The surface this nanobody covered on its target, a metal dependent phosphohydrolase from Mycobacteriales, was almost entirely helical: a patch of leucine, tryptophan and small side chains, bordered by charged ones. All structures and binding effects here came from predictions, and experiments might show something different.

The target sequence: MTEQTMKIDPVRLAEAVAFAADKHSDQTRKRAEGDGRPRIPYISHLMAVSGMVIEDGGDTDEAIAGLLHDYIEDVDEDGADELEQRFGMRVRDIVIGCSGAKKEEIPDFRTRKQNYLDHLTATRDPATVRVSLADKVHNARSTVSDLEADGPSMWDRFNAGVEDQLWWYSSLSAAYTDHANDGRADEQRAAELRRLVDRMTEISRQ

The starting nanobody, numbered sequentially rather than by an antibody scheme: QVQLQESGGGLVQAGGSLRLSCAASGSISEFLFVGWYRQAPGKQREFVAISSDLGIDYAGSVKGRFTISRDNAKNTVYLQMNSLEPEDTAVYYCNVIRRSGRYWGQGTQVTVSA

Backbone model:
């Protein structure tokens, strides 16, 4: 019996990696201000998200959207036409679907994140859900890793604070669980997010 | 599944008070977060108040005038609204978050006349 290998176009993916690495070249992952440690280049996050998308059964467009999911938010708010020209309409549409309102547009953290959750809950496109779930899992993994190393004081790095962040991740986990129950998200990836949120909560109450 | 039913809305003159209630069909001691949001005509739904084991927080526009509380024995969440202003006119929604789901009530109208 012959097993099927997931098909990814290696040339298109390589082009997307190069584009993402170049466009995000000055961006790094969040760290505590002034802690002196080397900053992590943002391409690390983008590659991890794309890798999870592939593992979850995403096609080439979805893997590319994983690499570029922050392009409009972080690099070029008018960049949708460029994404379409370089990578096609489906990639552009997935990236738009993953994008939320900017802090400058909606300054209140809870209002802004509730609007994101309303959009996520209404989303019907499994590709958008797959990419955004991978993004949130990667962020949750980083948060749990930092909590395990630093304990609850890790939350002092966030303006929003511990209650806001636990509310945010709990809300995401619940939303992706609903999508998984409806067949729009990978069940094992959603369960991973739930376990990560449980772990955040456990450490935060020590 | 959790069902939420808001009550206590209505028409009140500016400077007045209302107390909103949100009755839950399950034990609210199992909720990670309970909260209130509101939506005025033509606006997006906005945060009002939230409560969890870690604390209570309010939107800046209502701080000092509104108080969220809960009664675990009655499985009820409350929003006490004092010193009401016409700008507080909106549909108010109760929201709860469990490990396995997020739940909204159907909303209750609050109208504050000048």

At the outset, the binder's Phe33 in CDR1, Ile50 in CDR2 and Ile97 in CDR3 gathered around the target's Trp167 and Ser170, while its framework met target residues from Arg110 to Asp118. Each trial was built on and compared with the reference, the best design up to that point.

The first trial was Ile56Thr/Ser100Thr. The binder's Ile56 had grazed target Glu163, and its Ser100 had brushed target Ala174, Thr177 and Asp178. Once the pair was introduced, the predicted interaction strengthened, and this variant became the reference. Both threonines kept those light contacts, and Thr100 also reached target Arg194. So small a change did not explain the gain or show which substitution mattered.

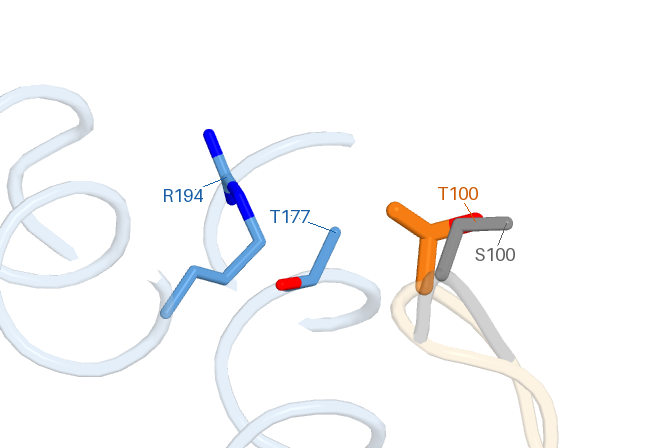
Ser100Thr beside target Thr177 and Arg194, with the old side chain gray, the new one orange and target residues blue. Here and below, any dashes link polar atoms that lie close in one sampled model; the text goes by what most predictions agree on, which may be fewer bonds.

Gly55Arg replaced a CDR2 glycine that had skimmed target Glu163. The variant was predicted to be a far worse binder than the reference and could not be placed reliably. Glycine allows backbone shapes that other residues resist, and the loop may have needed that freedom.

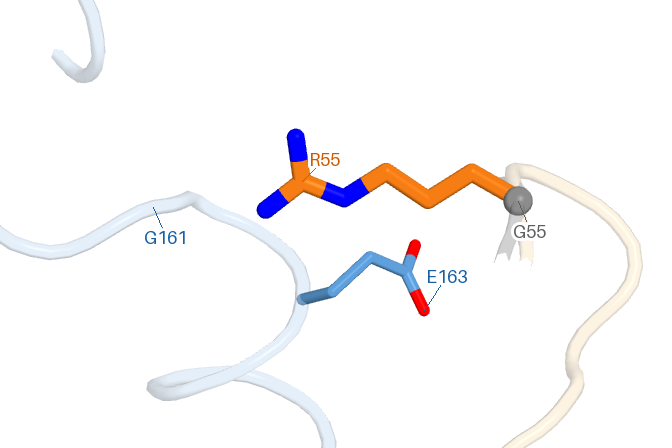
Gly55Arg near target Gly161 and Glu163.

Next came Ser52Asp/Gly101Ala. The binder's Ser52 had hydrogen-bonded to target Glu163, and its Gly101 had lightly touched target Ala174. For the binder carrying both, modelled association was heavily disfavored, with no dependable pose. Aspartate could have been repelled by the glutamate, though the alanine may also have contributed.

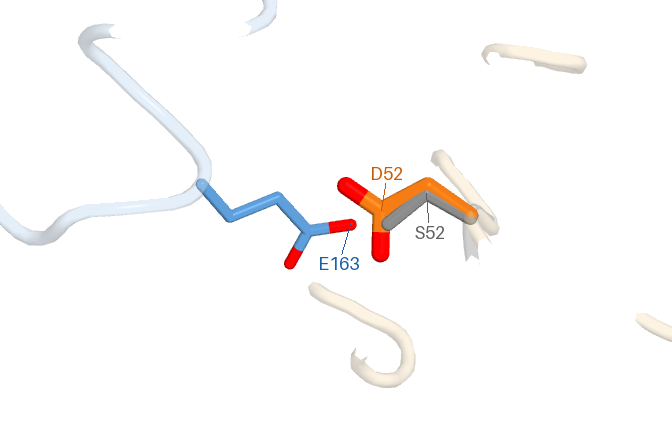
Ser52Asp beside target Glu163, laid onto the reference pose.

Phe33Leu/Asp53Glu changed a ring that had rested on target Glu163, Leu166, Trp167 and Ser170, and an aspartate that had formed a salt bridge with target Arg205. With both in place, the computed interaction weakened sharply and the pose became uncertain. Leucine may have covered the patch poorly, or the longer glutamate may have misplaced its charge.

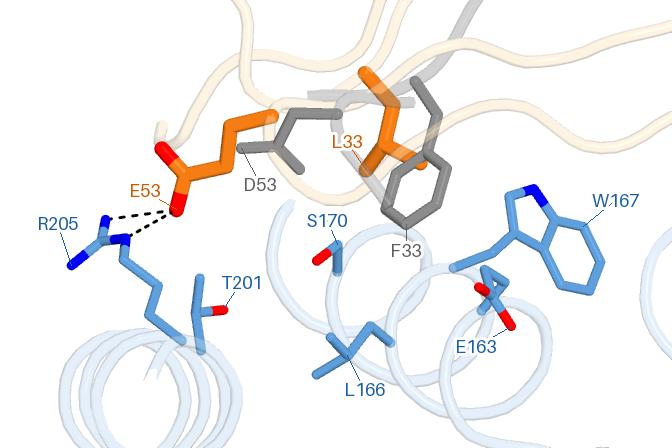
Phe33Leu/Asp53Glu with target Glu163, Leu166, Trp167, Ser170 and Arg205.

Asp53Ser/Arg98Phe replaced the same partner of target Arg205, along with a CDR3 arginine that had grazed target Ala174. This variant was predicted to bind far worse, and no trustworthy complex emerged. Serine cannot form a salt bridge, a plausible cost that could not be separated from the phenylalanine's effect.

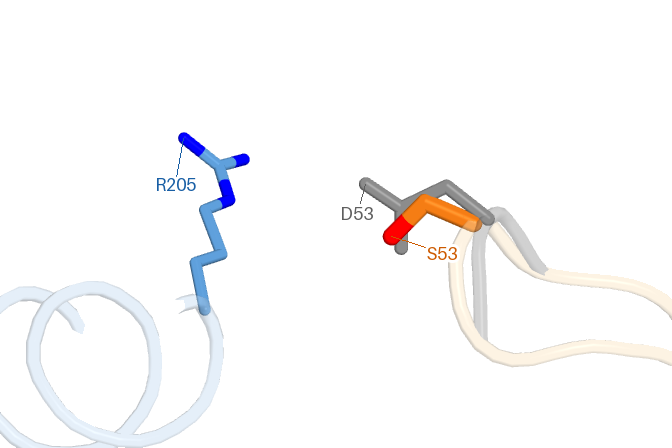
Asp53Ser beside target Arg205.

Gly55Ala/Thr100Ser added a methyl group near target Glu163 and removed one near target Thr177 and Arg194. Predicted association was strongly disfavored relative to the reference, without a reliable pose. Since the starting binder had accommodated Ser100, suspicion fell mainly on losing the glycine.

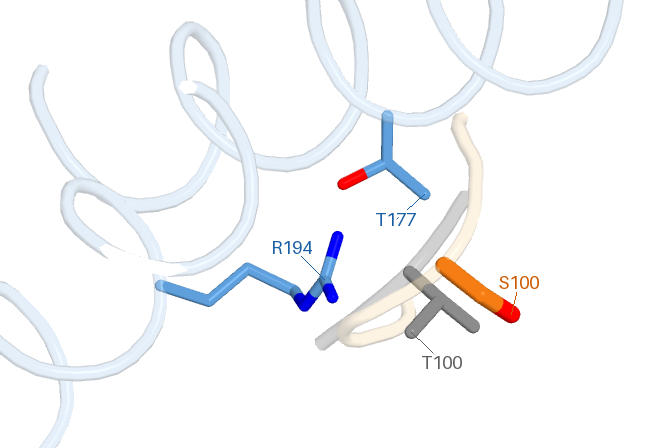
Thr100Ser near target Thr177 and Arg194.

Ile97Leu moved the branch point of a side chain lying against target Trp167, Ser170 and Ser171. The modelled interaction persisted essentially unaltered, so the reference kept its isoleucine. Leucine still met the serines but no longer packed against the tryptophan, suggesting that similar hydrophobic bulk was enough here.

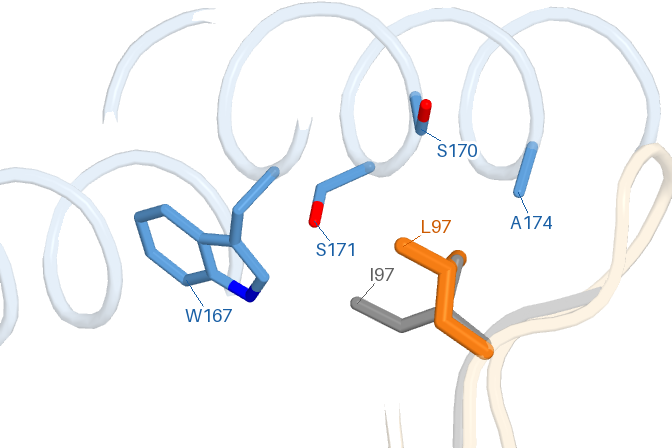
Ile97Leu among target Trp167, Ser170, Ser171 and Ala174.

Ile50Ser shortened a side chain that had leaned on target Arg110 and Trp167. The variant was predicted to be about as good a binder as the reference and was not kept. Its serine hydrogen-bonded to Arg110, which also gained a salt bridge from binder Asp57, while binder Leu54 left target Val162. The new polar contacts may have offset the lost packing.

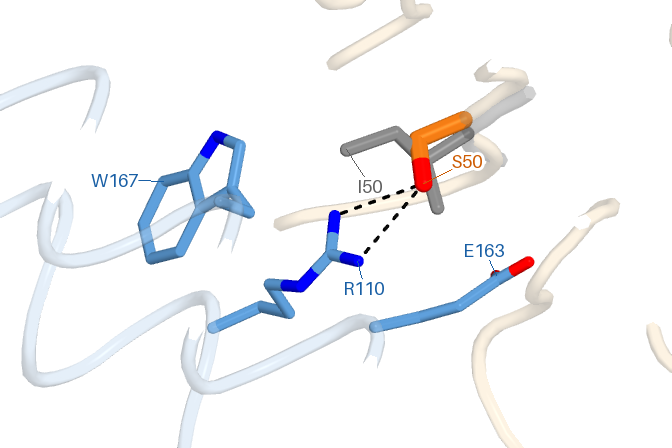
Ile50Ser with target Arg110, Glu163 and Trp167.

Gly55Tyr put an aromatic ring where glycine had skimmed target Glu163. For this binder, computed association was disfavored. Tyrosine packed against Glu163, but binder Leu54 shifted from target Val162 to Arg205, and binder Asp53 lost its salt bridge. The loop apparently paid more to rearrange than the ring returned.

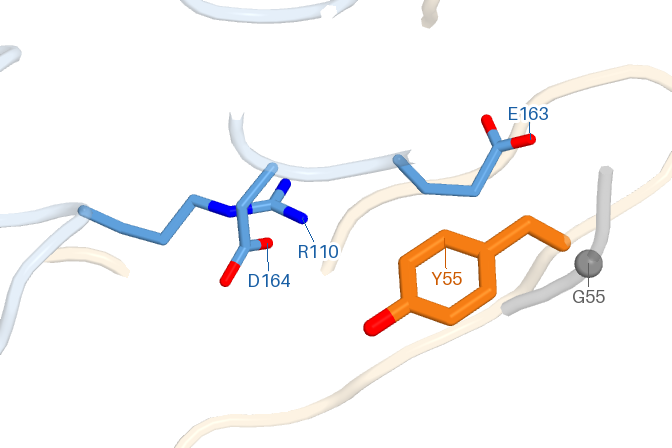
Gly55Tyr near target Arg110, Glu163 and Asp164.

Phe33Met exchanged the ring over target Glu163, Leu166, Trp167 and Ser170 for a flexible chain. Once it was introduced, the predicted interaction weakened greatly, leaving no credible pose. This lone substitution suggested that the patch needed phenylalanine's broad, rigid face as well as its hydrophobicity.

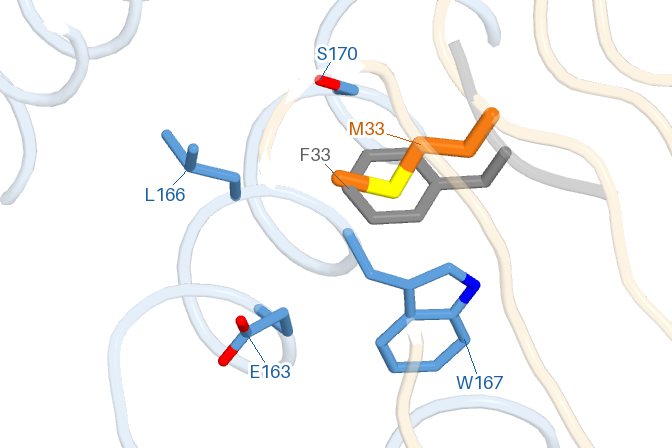
Phe33Met with target Glu163, Leu166, Trp167 and Ser170.

Arg99Asn/Arg102Gln removed positive charge from CDR3. The binder's Arg99 had formed a salt bridge with target Asp198 while sitting close to the like charge of target Arg194. Its Arg102 had hydrogen-bonded to target Thr121 and lain against Leu117, Ser171 and Ala174. The variant was a better binder in the prediction and became the reference.

The new Asn99 hydrogen-bonded through its backbone to target Ser173 and the backbone of Ala174. It also bonded to target Asp198 and the backbone of Arg194, and nestled against Arg194 and Val197. Binder Thr100 now packed against Arg194 too, whereas Gln102 made only glancing contact and Leu54 left target Val162. Relief of repulsion and the new hydrogen bonds probably helped, though neither substitution was tested alone.

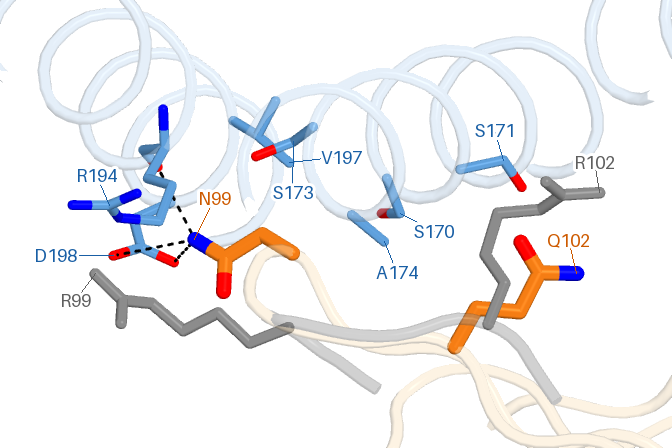
Arg99Asn/Arg102Gln with target Ser171, Ser173, Ala174, Arg194, Val197 and Asp198.

Leu32Met/Ile97Leu followed. The binder's Leu32 in CDR1 had brushed target Ser170, Thr201 and Arg205, and its Ile97 had rested on target Trp167 and Ser170. Modelled association was heavily disfavored relative to the new reference. With no reliable pose, there were no contacts to explain why.

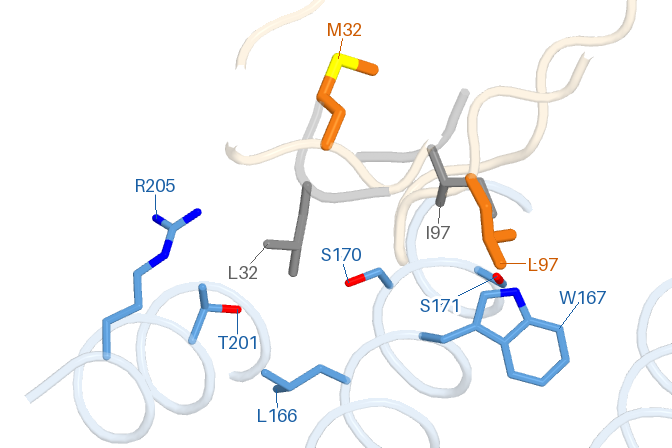
Leu32Met/Ile97Leu laid onto the reference pose, near target Trp167, Ser170, Thr201 and Arg205.

Ile97Leu was then tried alone, again replacing the isoleucine against target Trp167 and Ser170. The predicted interaction strengthened, and the variant became the reference. Leucine held those contacts and added target Ser171. The same substitution had earlier been neutral, so the altered CDR3 may have seated it differently. The result also pointed to Leu32Met as the liability in the preceding trial.

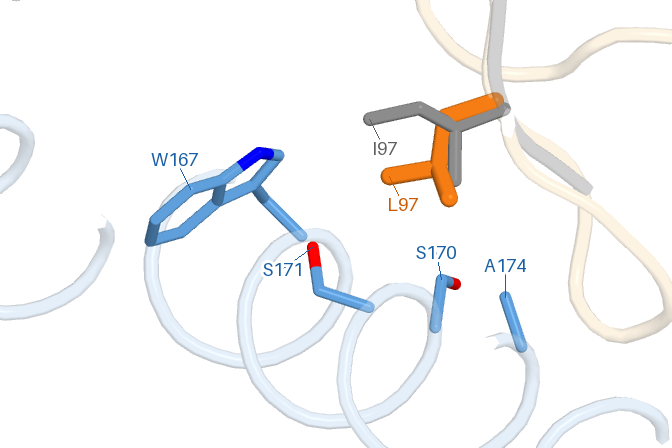
Ile97Leu beside target Trp167, Ser170, Ser171 and Ala174.

Leu32Val/Leu97Thr shortened one leucine at the fringe of target Leu166, Ser170, Thr201 and Arg205, and another lying on target Trp167, Ser170 and Ser171. The variant was computed to be a far worse binder. Its Val32 had no consistent target contact, and its Thr97 lost Ser170. Binder Thr100 stopped packing against target Arg194, although binder Gln102 gained a hydrogen bond to target Gln114. Either smaller side chain could have loosened the fit.

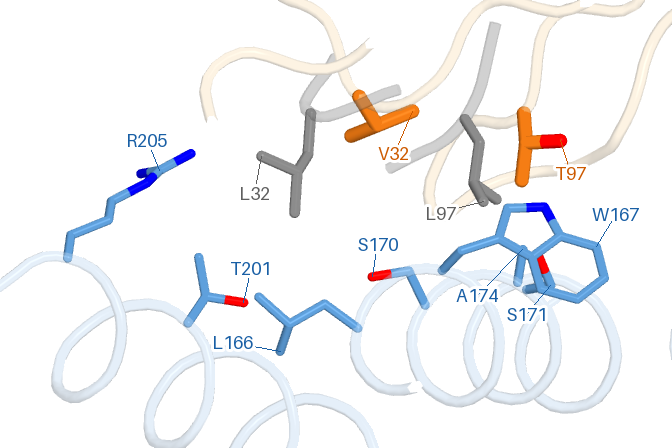
Leu32Val/Leu97Thr with target Leu166, Trp167, Ser170, Ser171, Thr201 and Arg205.

Leu32Thr/Gln102Asn changed the same fringe leucine and a glutamine that had grazed target Gln114 and Ala174. Predicted association was strongly disfavored, and the binder's placement was uncertain. Leucine may have supported the shape of CDR1, although it was only ever replaced alongside another substitution.

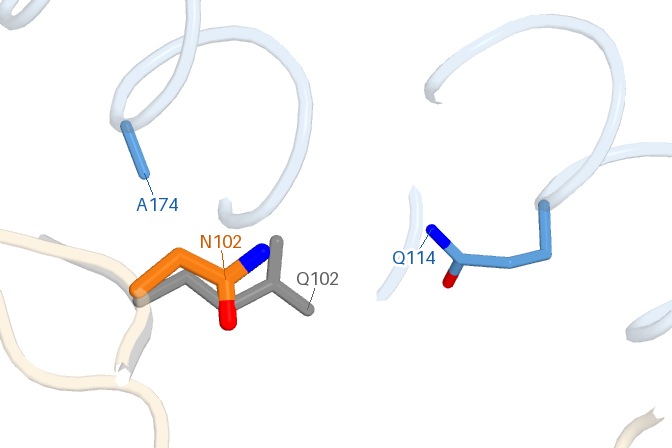
Gln102Asn laid onto the reference pose, near target Gln114 and Ala174.

Asp57Gln neutralized a CDR2 charge that had sat close to the similarly negative target Asp164. Once it was introduced, the modelled interaction weakened. Glutamine hydrogen-bonded to target Arg110 and Asp164, so the contacts looked favorable and did not explain the loss.

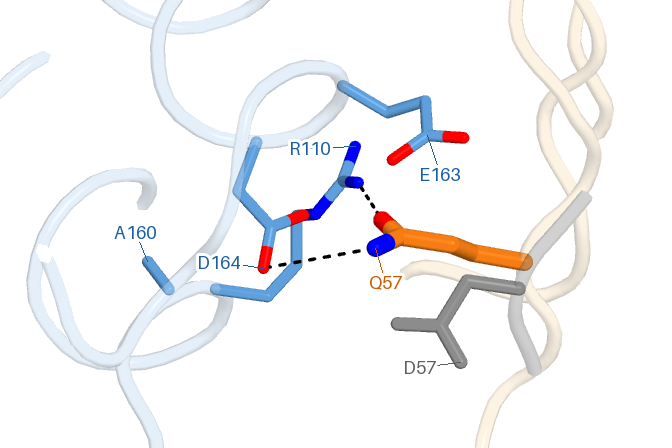
Asp57Gln among target Arg110, Ala160, Glu163 and Asp164.

Ile50Val/Ser52Ala trimmed the isoleucine against target Arg110 and Trp167 and the serine bonded to target Glu163. The variant was predicted to bind far worse, with no convincing pose. Because binder position 50 had earlier tolerated serine, losing the Ser52 hydroxyl seemed the likelier cause, though it was not isolated.

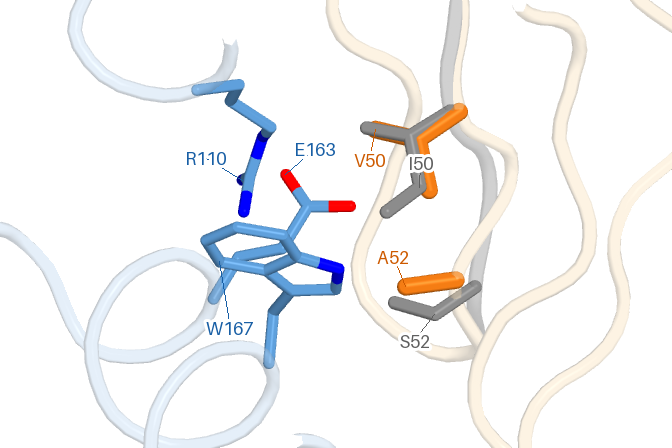
Ile50Val/Ser52Ala laid onto the reference pose, with target Arg110, Glu163 and Trp167.

The best design overall carried Ile56Thr/Ile97Leu/Arg99Asn/Ser100Thr/Arg102Gln. It was predicted to bind far better than the starting nanobody, with a confidently modelled interface.

Its sequence: QVQLQESGGGLVQAGGSLRLSCAASGSISEFLFVGWYRQAPGKQREFVAISSDLGTDYAGSVKGRFTISRDNAKNTVYLQMNSLEPEDTAVYYCNVLRNTGQYWGQGTQVTVSA

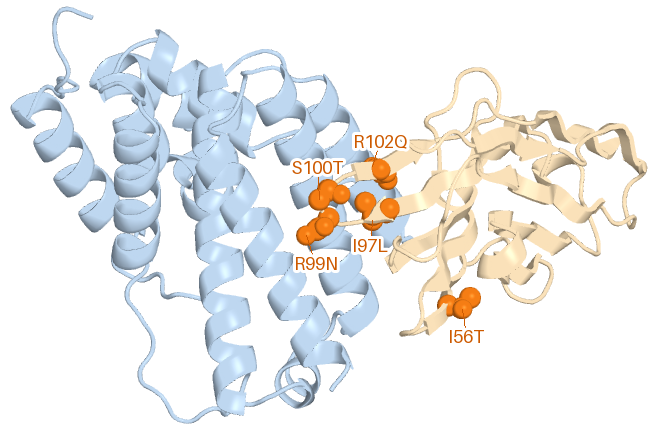
The whole final complex, with the target pale blue, the binder pale orange and side chains that differ from the start as orange spheres.

The predictions favored a binder that covered target Trp167 and its neighbors with an aromatic Phe33 and an aliphatic residue at 97, preferably leucine in the final CDR3. Near target Arg194 and Asp198, they favored a neutral, hydrogen-bonding Asn99, accompanied by Thr100 and Gln102. In CDR2, they favored keeping Ser52 for target Glu163 and Asp53 for target Arg205, while position 50 could offer either packing or a hydrogen bond. The binder's framework residues Tyr37, Arg45, Phe47 and Trp104 completed the interface but were never varied.

The changes to avoid, on these predictions, were removing the binder's Phe33 ring, replacing Gly55 or Leu32, and turning Asp57 into glutamine. Against this surface, even residues with faint or seemingly awkward contacts were often best left in place.